Side-chain changes in a helical minibinder against a Streptomyces UDP binding domain

A surface that mixes hydrocarbon with charge poses two problems at once: a binder must cover the nonpolar side chains while leaving the charged ones either paired or in water. The site considered here, on a UDP binding domain-containing protein from an unclassified Streptomyces, was of this kind, with leucines and valines lying among arginines and acidic residues. The binder was a helical miniprotein of 90 residues.

Target sequence: MVDLAREQVGGNLGGQRITIWGAAFKPDTDDIRDSPALVVAQRLHELGASVTVTDPQALDNARKLHPELDYVDDPIAAVQDADLLLHLTEWPQFSHVDPHRLAARTAIPRVVDGRGTLDPVTWREAGWTFCVLGRP

Starting binder sequence: HGEEEEEEEEEERFSRRFRLMILLIMVLFELAELERRRREVREEGEGEEEEREIEEEMEEIARWAIEEFDENGYERALRAILEEYREFRQ

Backbone model:
Amino acid sequence: MVDLAREQVGGNLGGQRITIWGAAFKPDTDDIRDSPALVVAQRLHELGASVTVTDPQALDNARKLHPELDYVDDPIAAVQDADLLLHLTEWPQFSHVDPHRLAARTAIPRVVDGRGTLDPVTWREAGWTFCVLGRP
Amino acid sequence: HGEEEEEEEEEERFSRRFRLMILLIMVLFELAELERRRREVREEGEGEEEEREIEEEMEEIARWAIEEFDENGYERALRAILEEYREFRQ
């Protein structure tokens, strides 16, 4: 039953390229303890997705804890050929990235903002399918 | 011709699968956030009321996720994930 439930939900995420912006549990630290971003990254990888993580400060710590994930320093390079971008740690550096330039690097310009700090109007005008996580 | 119709059907099926993936990500992220906050409550010495509020928030997230999907297959899968995740929270 557990294995069947995993098949029903995770199904097959193989072939999905997912980029995660964030690894630290909050901005301005390299601390990854209890990081929601890395929990999501690990679980998506377990379901078969190709997961790339970027973060301004925490990549060395994240790589030590989760060596099975891919890590890229430059947030723009990190979305190369991505099918989905997840914004999960609200670093100001991510808010300053030009979404037009970013969209040109992705395979499919889809973004989920888990922190609510990206500007939906600007991103949608740049061609992104934009979703904000959280309660209504 | 028929190729256009096949492409539209594939795109629709891919879009539904993608939306399920987004819902799964939302559940995973919110549960991880609640676990982090529960740990913070314990470290700060905050009491039973804060922990109960966290559990109520988890129930709201689960109800919201189920209401977003009215398909039986996806609802069952979501309930299984929530149950499995609940078993490992101690």

All structures and outcomes described here were predicted by a structural model and, though plausible, remain untested by experiment. Each step altered the best design so far, the incumbent, and was compared with it.

At the outset, the binder's first helix supplied most of the interface. Its Phe18, Met21 and Ile25 lay on nonpolar side chains of the target, Phe29 sat between helix and loop residues, and Glu33, Arg36 and Arg39 met the charged loops beyond.

The first step, Arg36Asp/Glu57Gln, was predicted to reduce affinity. The binder's Arg36 had rested against the target's Phe25 and Asp34, whereas Glu57, on the second helix, had no steady partner. The variant could not be placed on the target with confidence. A short acid near the target's Asp34 was a plausible cause, since it replaced a long, complementary side chain with a repelling one, but the two changes were not separated.

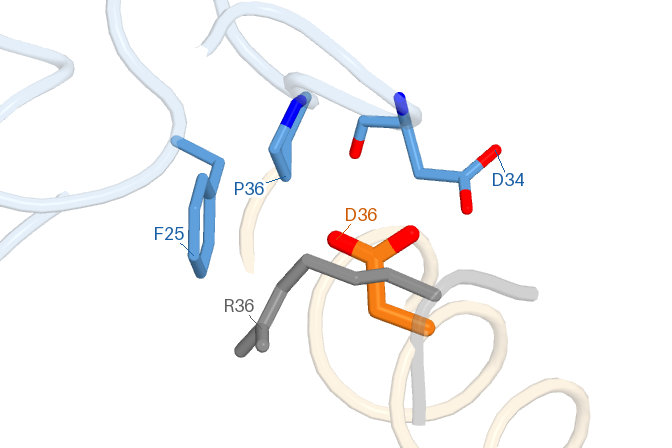
Arg36Asp near the target's Phe25, Asp34 and Pro36, with the variant laid onto the earlier pose, the old side chain gray, the new one orange and target residues blue. These views use one predicted model apiece and draw its polar contacts as dashes; some don't hold up in repeat predictions, and the text doesn't count them.

Glu33Arg was read as a loss for predicted binding. The binder's glutamate had lain on the target's Pro36 and formed a salt bridge with its Arg115; with arginine, no reliable pose emerged. The likely difficulty was that two positive charges now had to share this part of the site.

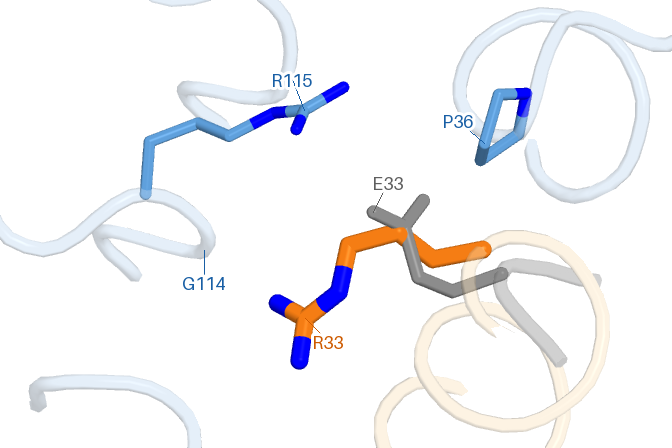
Glu33Arg beside the target's Pro36, Gly114 and Arg115.

Phe29Leu/Arg39Asn weakened the modelled interaction, and the binder's position again became uncertain. Its Phe29 had nestled among the target's Pro36, Val40, Leu88, Gly114, Arg115 and Leu133, while its Arg39 had paired with the target's Asp34. Leucine would fill less of the hollow and asparagine could not form a salt bridge, so either might have contributed. The starting design remained the incumbent.

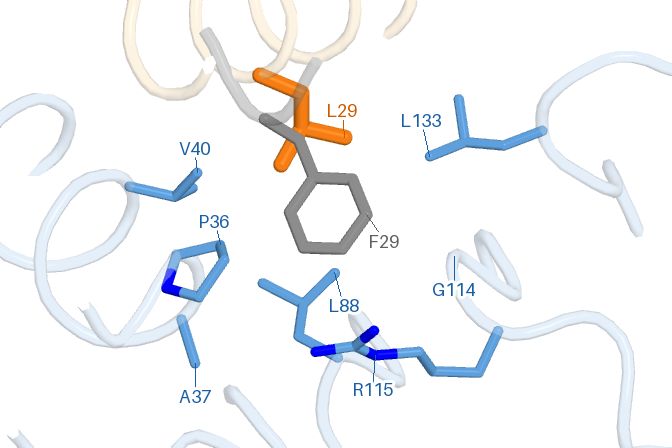
Phe29Leu among the target's Pro36, Val40, Leu88, Arg115 and Leu133.

Predicted binding under Glu84Thr was greatly improved. The glutamate, on the binder's third helix, had made no lasting contact, but threonine formed a hydrogen bond with the target's Arg43, and the pose shifted. The binder's Arg17, Tyr74 and Arg76 gained contact with the target's Val9, Gly10 and Gly11, respectively, while its Phe14, Phe18 and Ile22 gave up some packing on the target's strands. A short hydroxyl-bearing side chain apparently suited this approach to Arg43 better than a long, flexible acid, despite the acid's complementary charge. The variant became the incumbent.

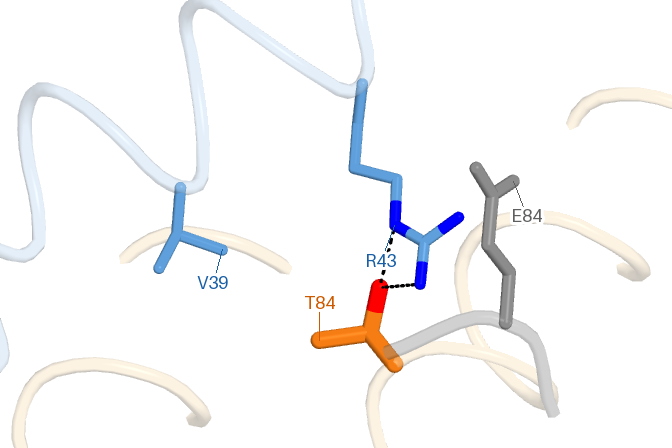
Glu84Thr near the target's Val39 and Arg43, with the old binder laid onto the new pose.

With Leu34Ile, affinity was expected to fall sharply. Neither side chain at this first-helix position engaged the target steadily, although the binder's Tyr74 lost its hold on the target's Val9 and Gly10. The contacts did not explain so large an effect. Isoleucine branches close to the backbone and is less comfortable in a helix than leucine, so it may have disturbed the binder's own structure.

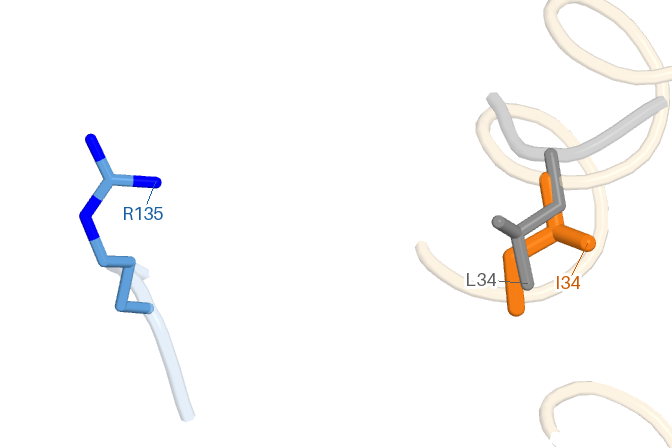
Leu34Ile with the target's Arg135.

Phe29Trp was classed as neutral for predicted affinity. Tryptophan touched the same target residues as phenylalanine, from Pro36 to Leu133, and there was only some reshuffling around the binder's Arg17 and Tyr74. The hollow seemed able to accept a larger aromatic ring without rewarding it, and phenylalanine was retained.

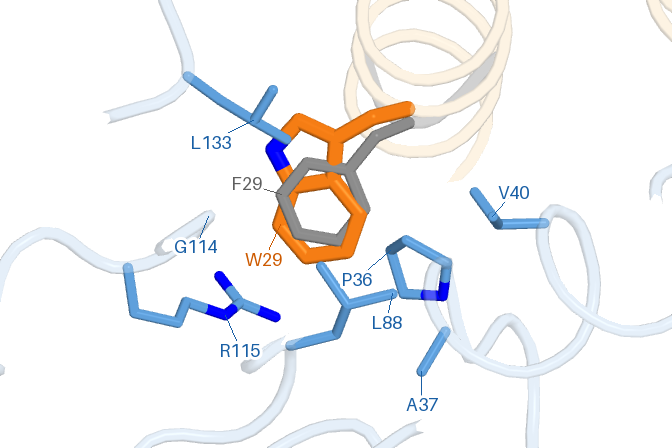
Phe29Trp among the target's Pro36, Val40, Leu88, Arg115 and Leu133.

Arg39Leu likewise appeared to make little difference to modelled binding and was not adopted. The binder's arginine had packed against and ion-paired with the target's Asp34, which leucine only grazed. That salt bridge therefore seemed dispensable, as pairs exposed to water often are. This cast suspicion on position 29 in the earlier Phe29Leu/Arg39Asn variant, although asparagine itself was never examined alone.

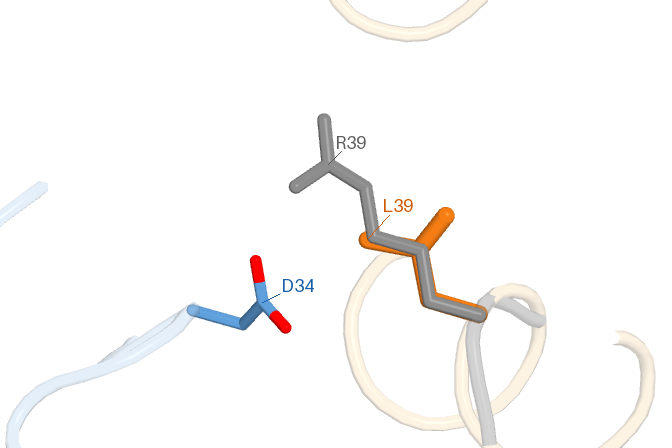
Arg39Leu beside the target's Asp34.

Thr84Ala severely weakened the predicted interaction. Alanine could not maintain the hydrogen bond to the target's Arg43, and the contacts that the binder's Arg17, Tyr74 and Arg76 had acquired with threonine disappeared, though its Phe18 returned to the target's Leu84. Since both glutamate and alanine fared much worse than threonine, merely removing the acid was evidently insufficient. A hydroxyl at the appropriate reach was the likelier source of the benefit.

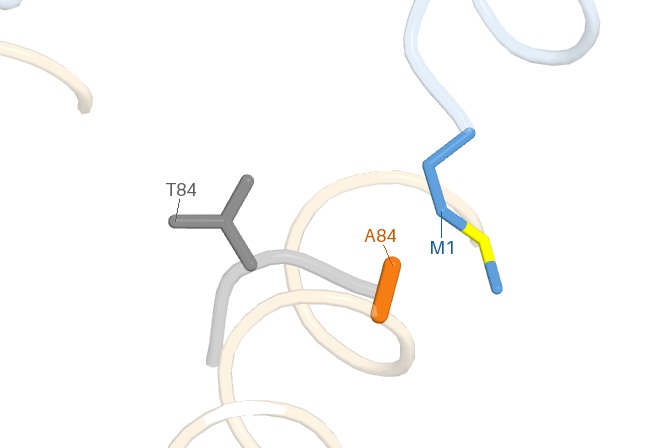
Thr84Ala and the target's Met1, with the old binder laid onto the new pose.

Computed binding under Glu75Pro was greatly impaired. The glutamate, at the beginning of the binder's third helix, had formed a salt bridge with the target's Arg6. Proline lay against the target's Gly10 instead, the pose moved, and the binder's neighbouring Tyr74 and Arg76 came away from the target's Val9, Gly10 and Gly11. The lost charge and proline's constraint on the backbone could each have been responsible.

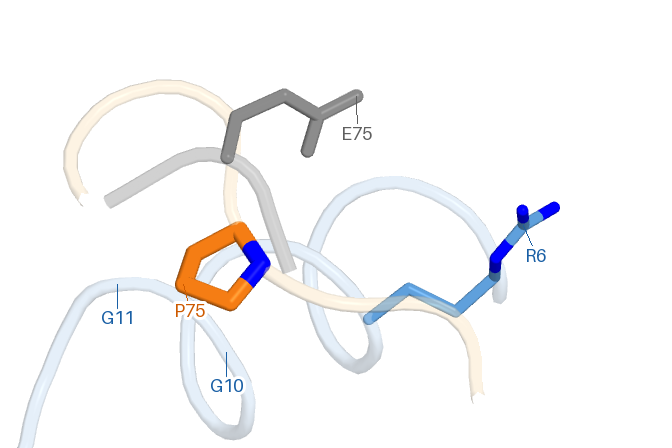
Glu75Pro near the target's Arg6, Gly10 and Gly11.

In the case of Ile25Val, affinity was expected to stay much the same. Valine kept the isoleucine's contacts with the target's Leu44 and Leu86 and also reached its Val40. Packing was gained by the binder's Phe14, Ile22 and Leu24 and lost by its Arg17 and Tyr74, suggesting that the helix accommodated the smaller side chain with no net advantage. The incumbent kept isoleucine.

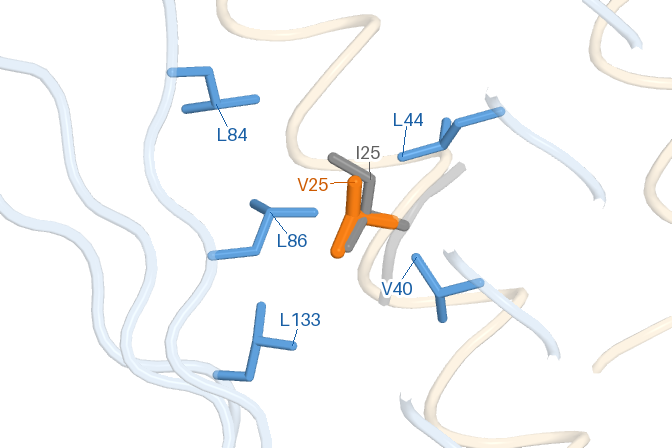
Ile25Val among the target's Val40, Leu44, Leu84 and Leu86.

Phe29Tyr was predicted to be affinity-reducing. Tyrosine preserved the ring's contacts and added hydrogen bonds to the target's Arg115 and the backbone of its Leu88, while the binder's Phe18 and Ile22 recovered some strand packing. The contacts alone thus did not account for the decline. Because the bulkier tryptophan had been tolerated, size was an unlikely explanation; the hydroxyl perhaps cost more to remove from water than its new bonds repaid.

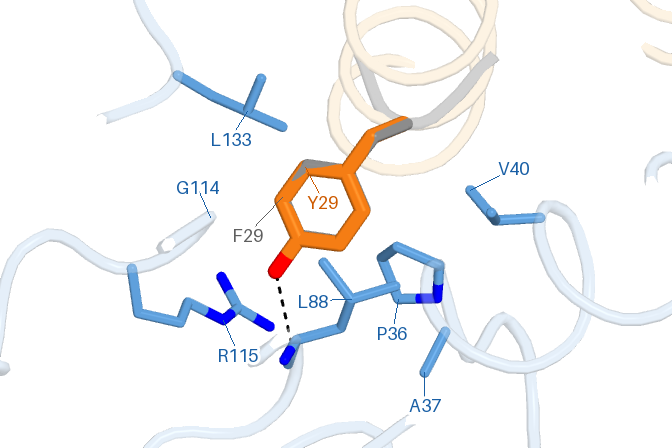
Phe29Tyr among the target's Pro36, Val40, Leu88, Arg115 and Leu133.

Ala80Ile emerged as a gain for predicted binding. Alanine, on the binder's third helix, had reached only the target's Leu47, whereas isoleucine also lay against its Arg43 and Glu46. Charged side chains have hydrocarbon stems, and covering these along with the leucine probably outweighed the loss of a salt bridge between the binder's Glu83 and the target's Arg43, and of the binder's Arg17 contact with the target's Val9. The change joined Glu84Thr in the incumbent.

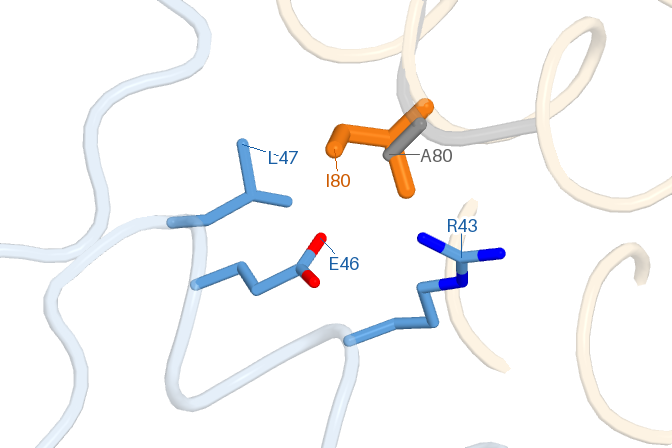
Ala80Ile against the target's Arg43, Glu46 and Leu47.

Met21Leu/Leu24Phe strengthened the modelled interaction. The binder's Met21 had packed against the target's Leu13, Gln16 and Leu84, and leucine made only light contact there. At position 24 the trend ran the other way: leucine had merely brushed the target's Leu44 and Leu47, but phenylalanine settled against both and against Arg43. The binder's Phe18, Ile25 and Tyr74 also gained packing. The ring's broader coverage was an attractive explanation, but neither change was tested alone, and both were carried forward.

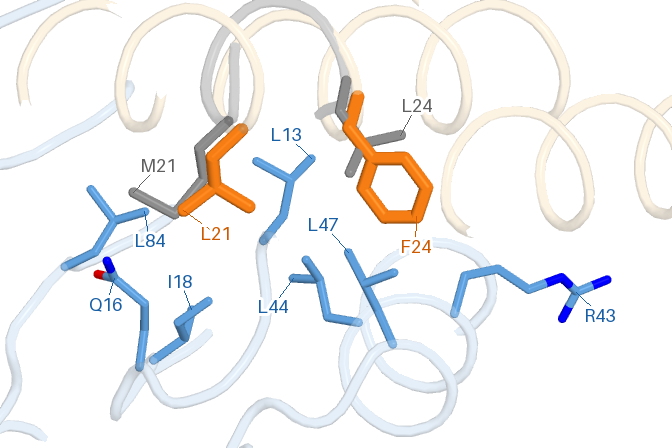
Met21Leu/Leu24Phe near the target's Leu13, Gln16, Arg43, Leu44, Leu47 and Leu84.

Predicted binding under Ser15Glu was preserved. Neither serine nor glutamate at this position on the binder's first helix had a persistent partner on the target, so the added charge presumably faced water. The incumbent was unchanged.

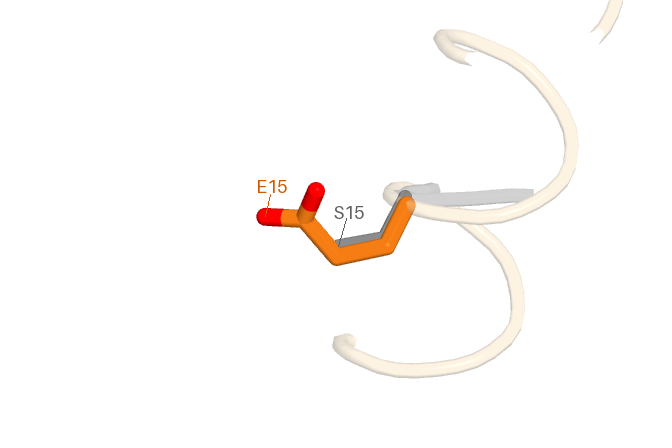
Ser15Glu, with no target residue close enough to be drawn.

With Arg13Met/Phe24Ile, affinity was expected to decrease. The binder's position 13 had no steady target contact before or after. At position 24, isoleucine only skimmed the target's Leu47, abandoning the ring's contacts with Arg43 and Leu44. The binder's Leu21 settled onto the target's Leu84, but its Ile25 and Tyr74 lost contact with the target's Val40 and Leu13. Both leucine and isoleucine thus covered this patch less well than phenylalanine, although an indirect effect of Arg13Met could not be excluded.

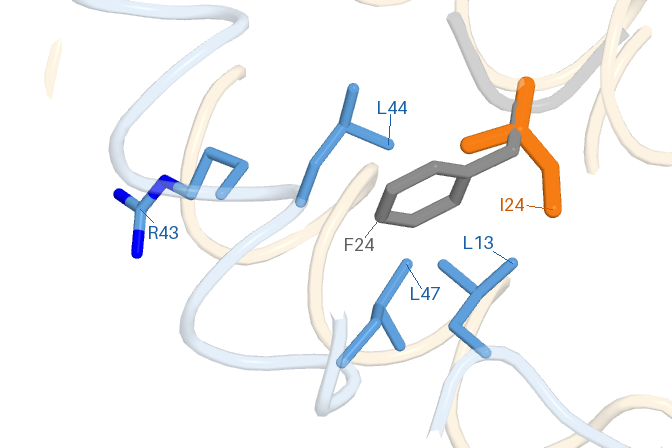
Phe24Ile near the target's Leu13, Arg43, Leu44 and Leu47.

Glu87Asp was also predicted to lower affinity. Both acids formed a salt bridge from the binder's third helix to the target's Arg43, but with aspartate the binder's Phe24 no longer touched that arginine, and its Tyr74 left the target's Leu13. The shorter side chain may have sustained the ion pair only at the expense of packing elsewhere, and glutamate was kept.

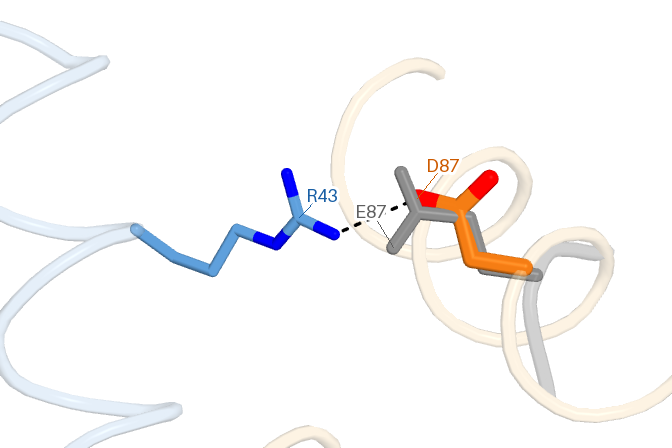
Glu87Asp beside the target's Arg43.

Glu33Met/Arg39Lys was of little consequence for computed binding and did not displace the incumbent. Methionine gave up the salt bridge with the target's Arg115 but lay against both it and Pro36. Lysine maintained the pairing with the target's Asp34, and the binder's Arg36 gained a hydrogen bond to the backbone of the target's Arg33. Taken with Glu33Arg, this suggested that avoiding a positive charge at position 33 mattered more than supplying a negative one, though the accompanying change might have masked a cost.

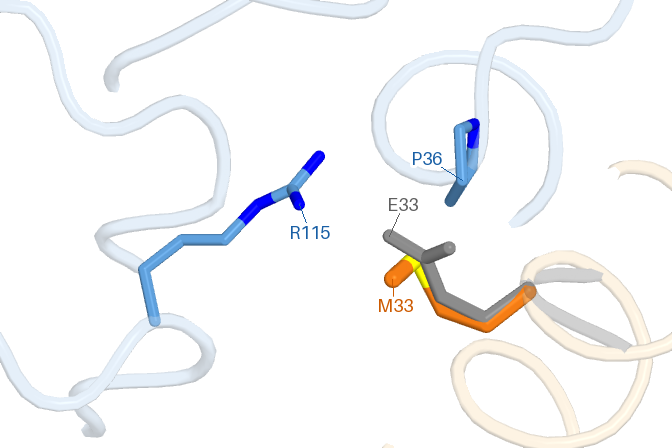
Glu33Met beside the target's Pro36 and Arg115.

Glu83Asp left the predicted interaction essentially as it was, and was not retained. The binder's glutamate had been close to the like-charged Glu46 of the target, and aspartate withdrew from it. The binder's Arg76 gained a hydrogen bond to the backbone of the target's Leu47, while its Ile25 and Arg36 lost packing on the target's Val40 and Phe25. Any relief of repulsion was apparently small or offset.

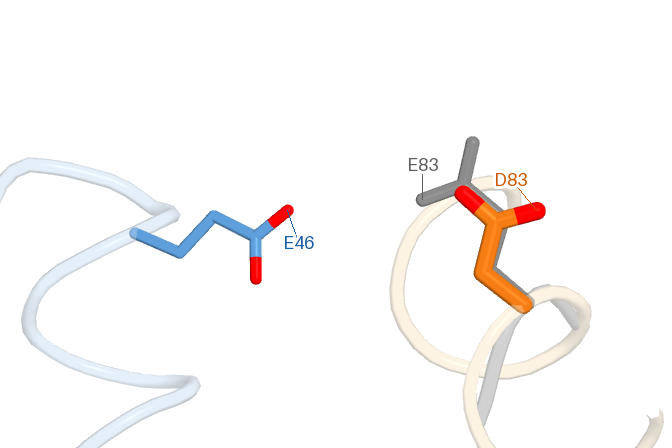
Glu83Asp near the target's Glu46.

The best design overall therefore carried Met21Leu/Leu24Phe/Ala80Ile/Glu84Thr. Its interface was modelled with confidence, and its predicted binding was far better than that of the starting design.

Final binder sequence: HGEEEEEEEEEERFSRRFRLLILFIMVLFELAELERRRREVREEGEGEEEEREIEEEMEEIARWAIEEFDENGYERALRIILETYREFRQ

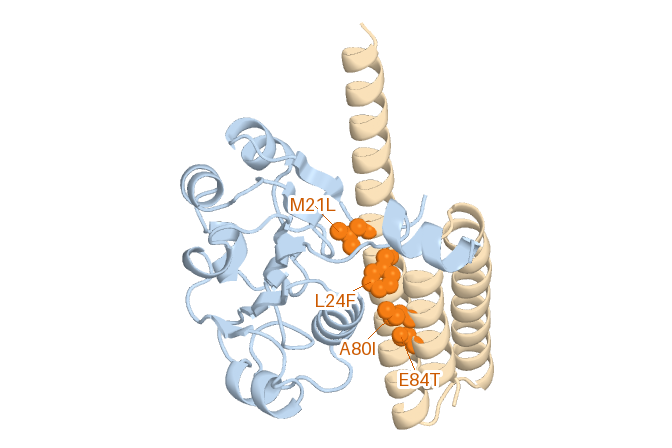
The final complex, with the target pale blue, the binder pale orange and the side chains that differ from the start as orange spheres.

The predictions favored a binder that surrounded the target's Arg43 with complementary side chains: threonine at binder position 84 for a hydrogen bond, glutamate at 87 for a salt bridge at a comfortable reach, and isoleucine at 80 and probably phenylalanine at 24 to cover its stem and the nearby leucines. The hollow between the target's Val40, Leu88 and Leu133 was best served by phenylalanine or tryptophan at binder position 29, with isoleucine or valine at 25 alongside. At the margins, the model favored keeping the binder's Glu75 opposite the target's Arg6 and, less certainly, its Arg36 against the target's Phe25 and Asp34, while binder positions 15, 39 and 83 allowed some latitude. It disfavored arginine at 33, tyrosine at 29, isoleucine at 34, proline at 75, aspartate at 87, and alanine or glutamate at 84. Throughout, an added polar bond was no guarantee of better predicted binding, which seemed to depend on how well that bond fitted with the surrounding packing.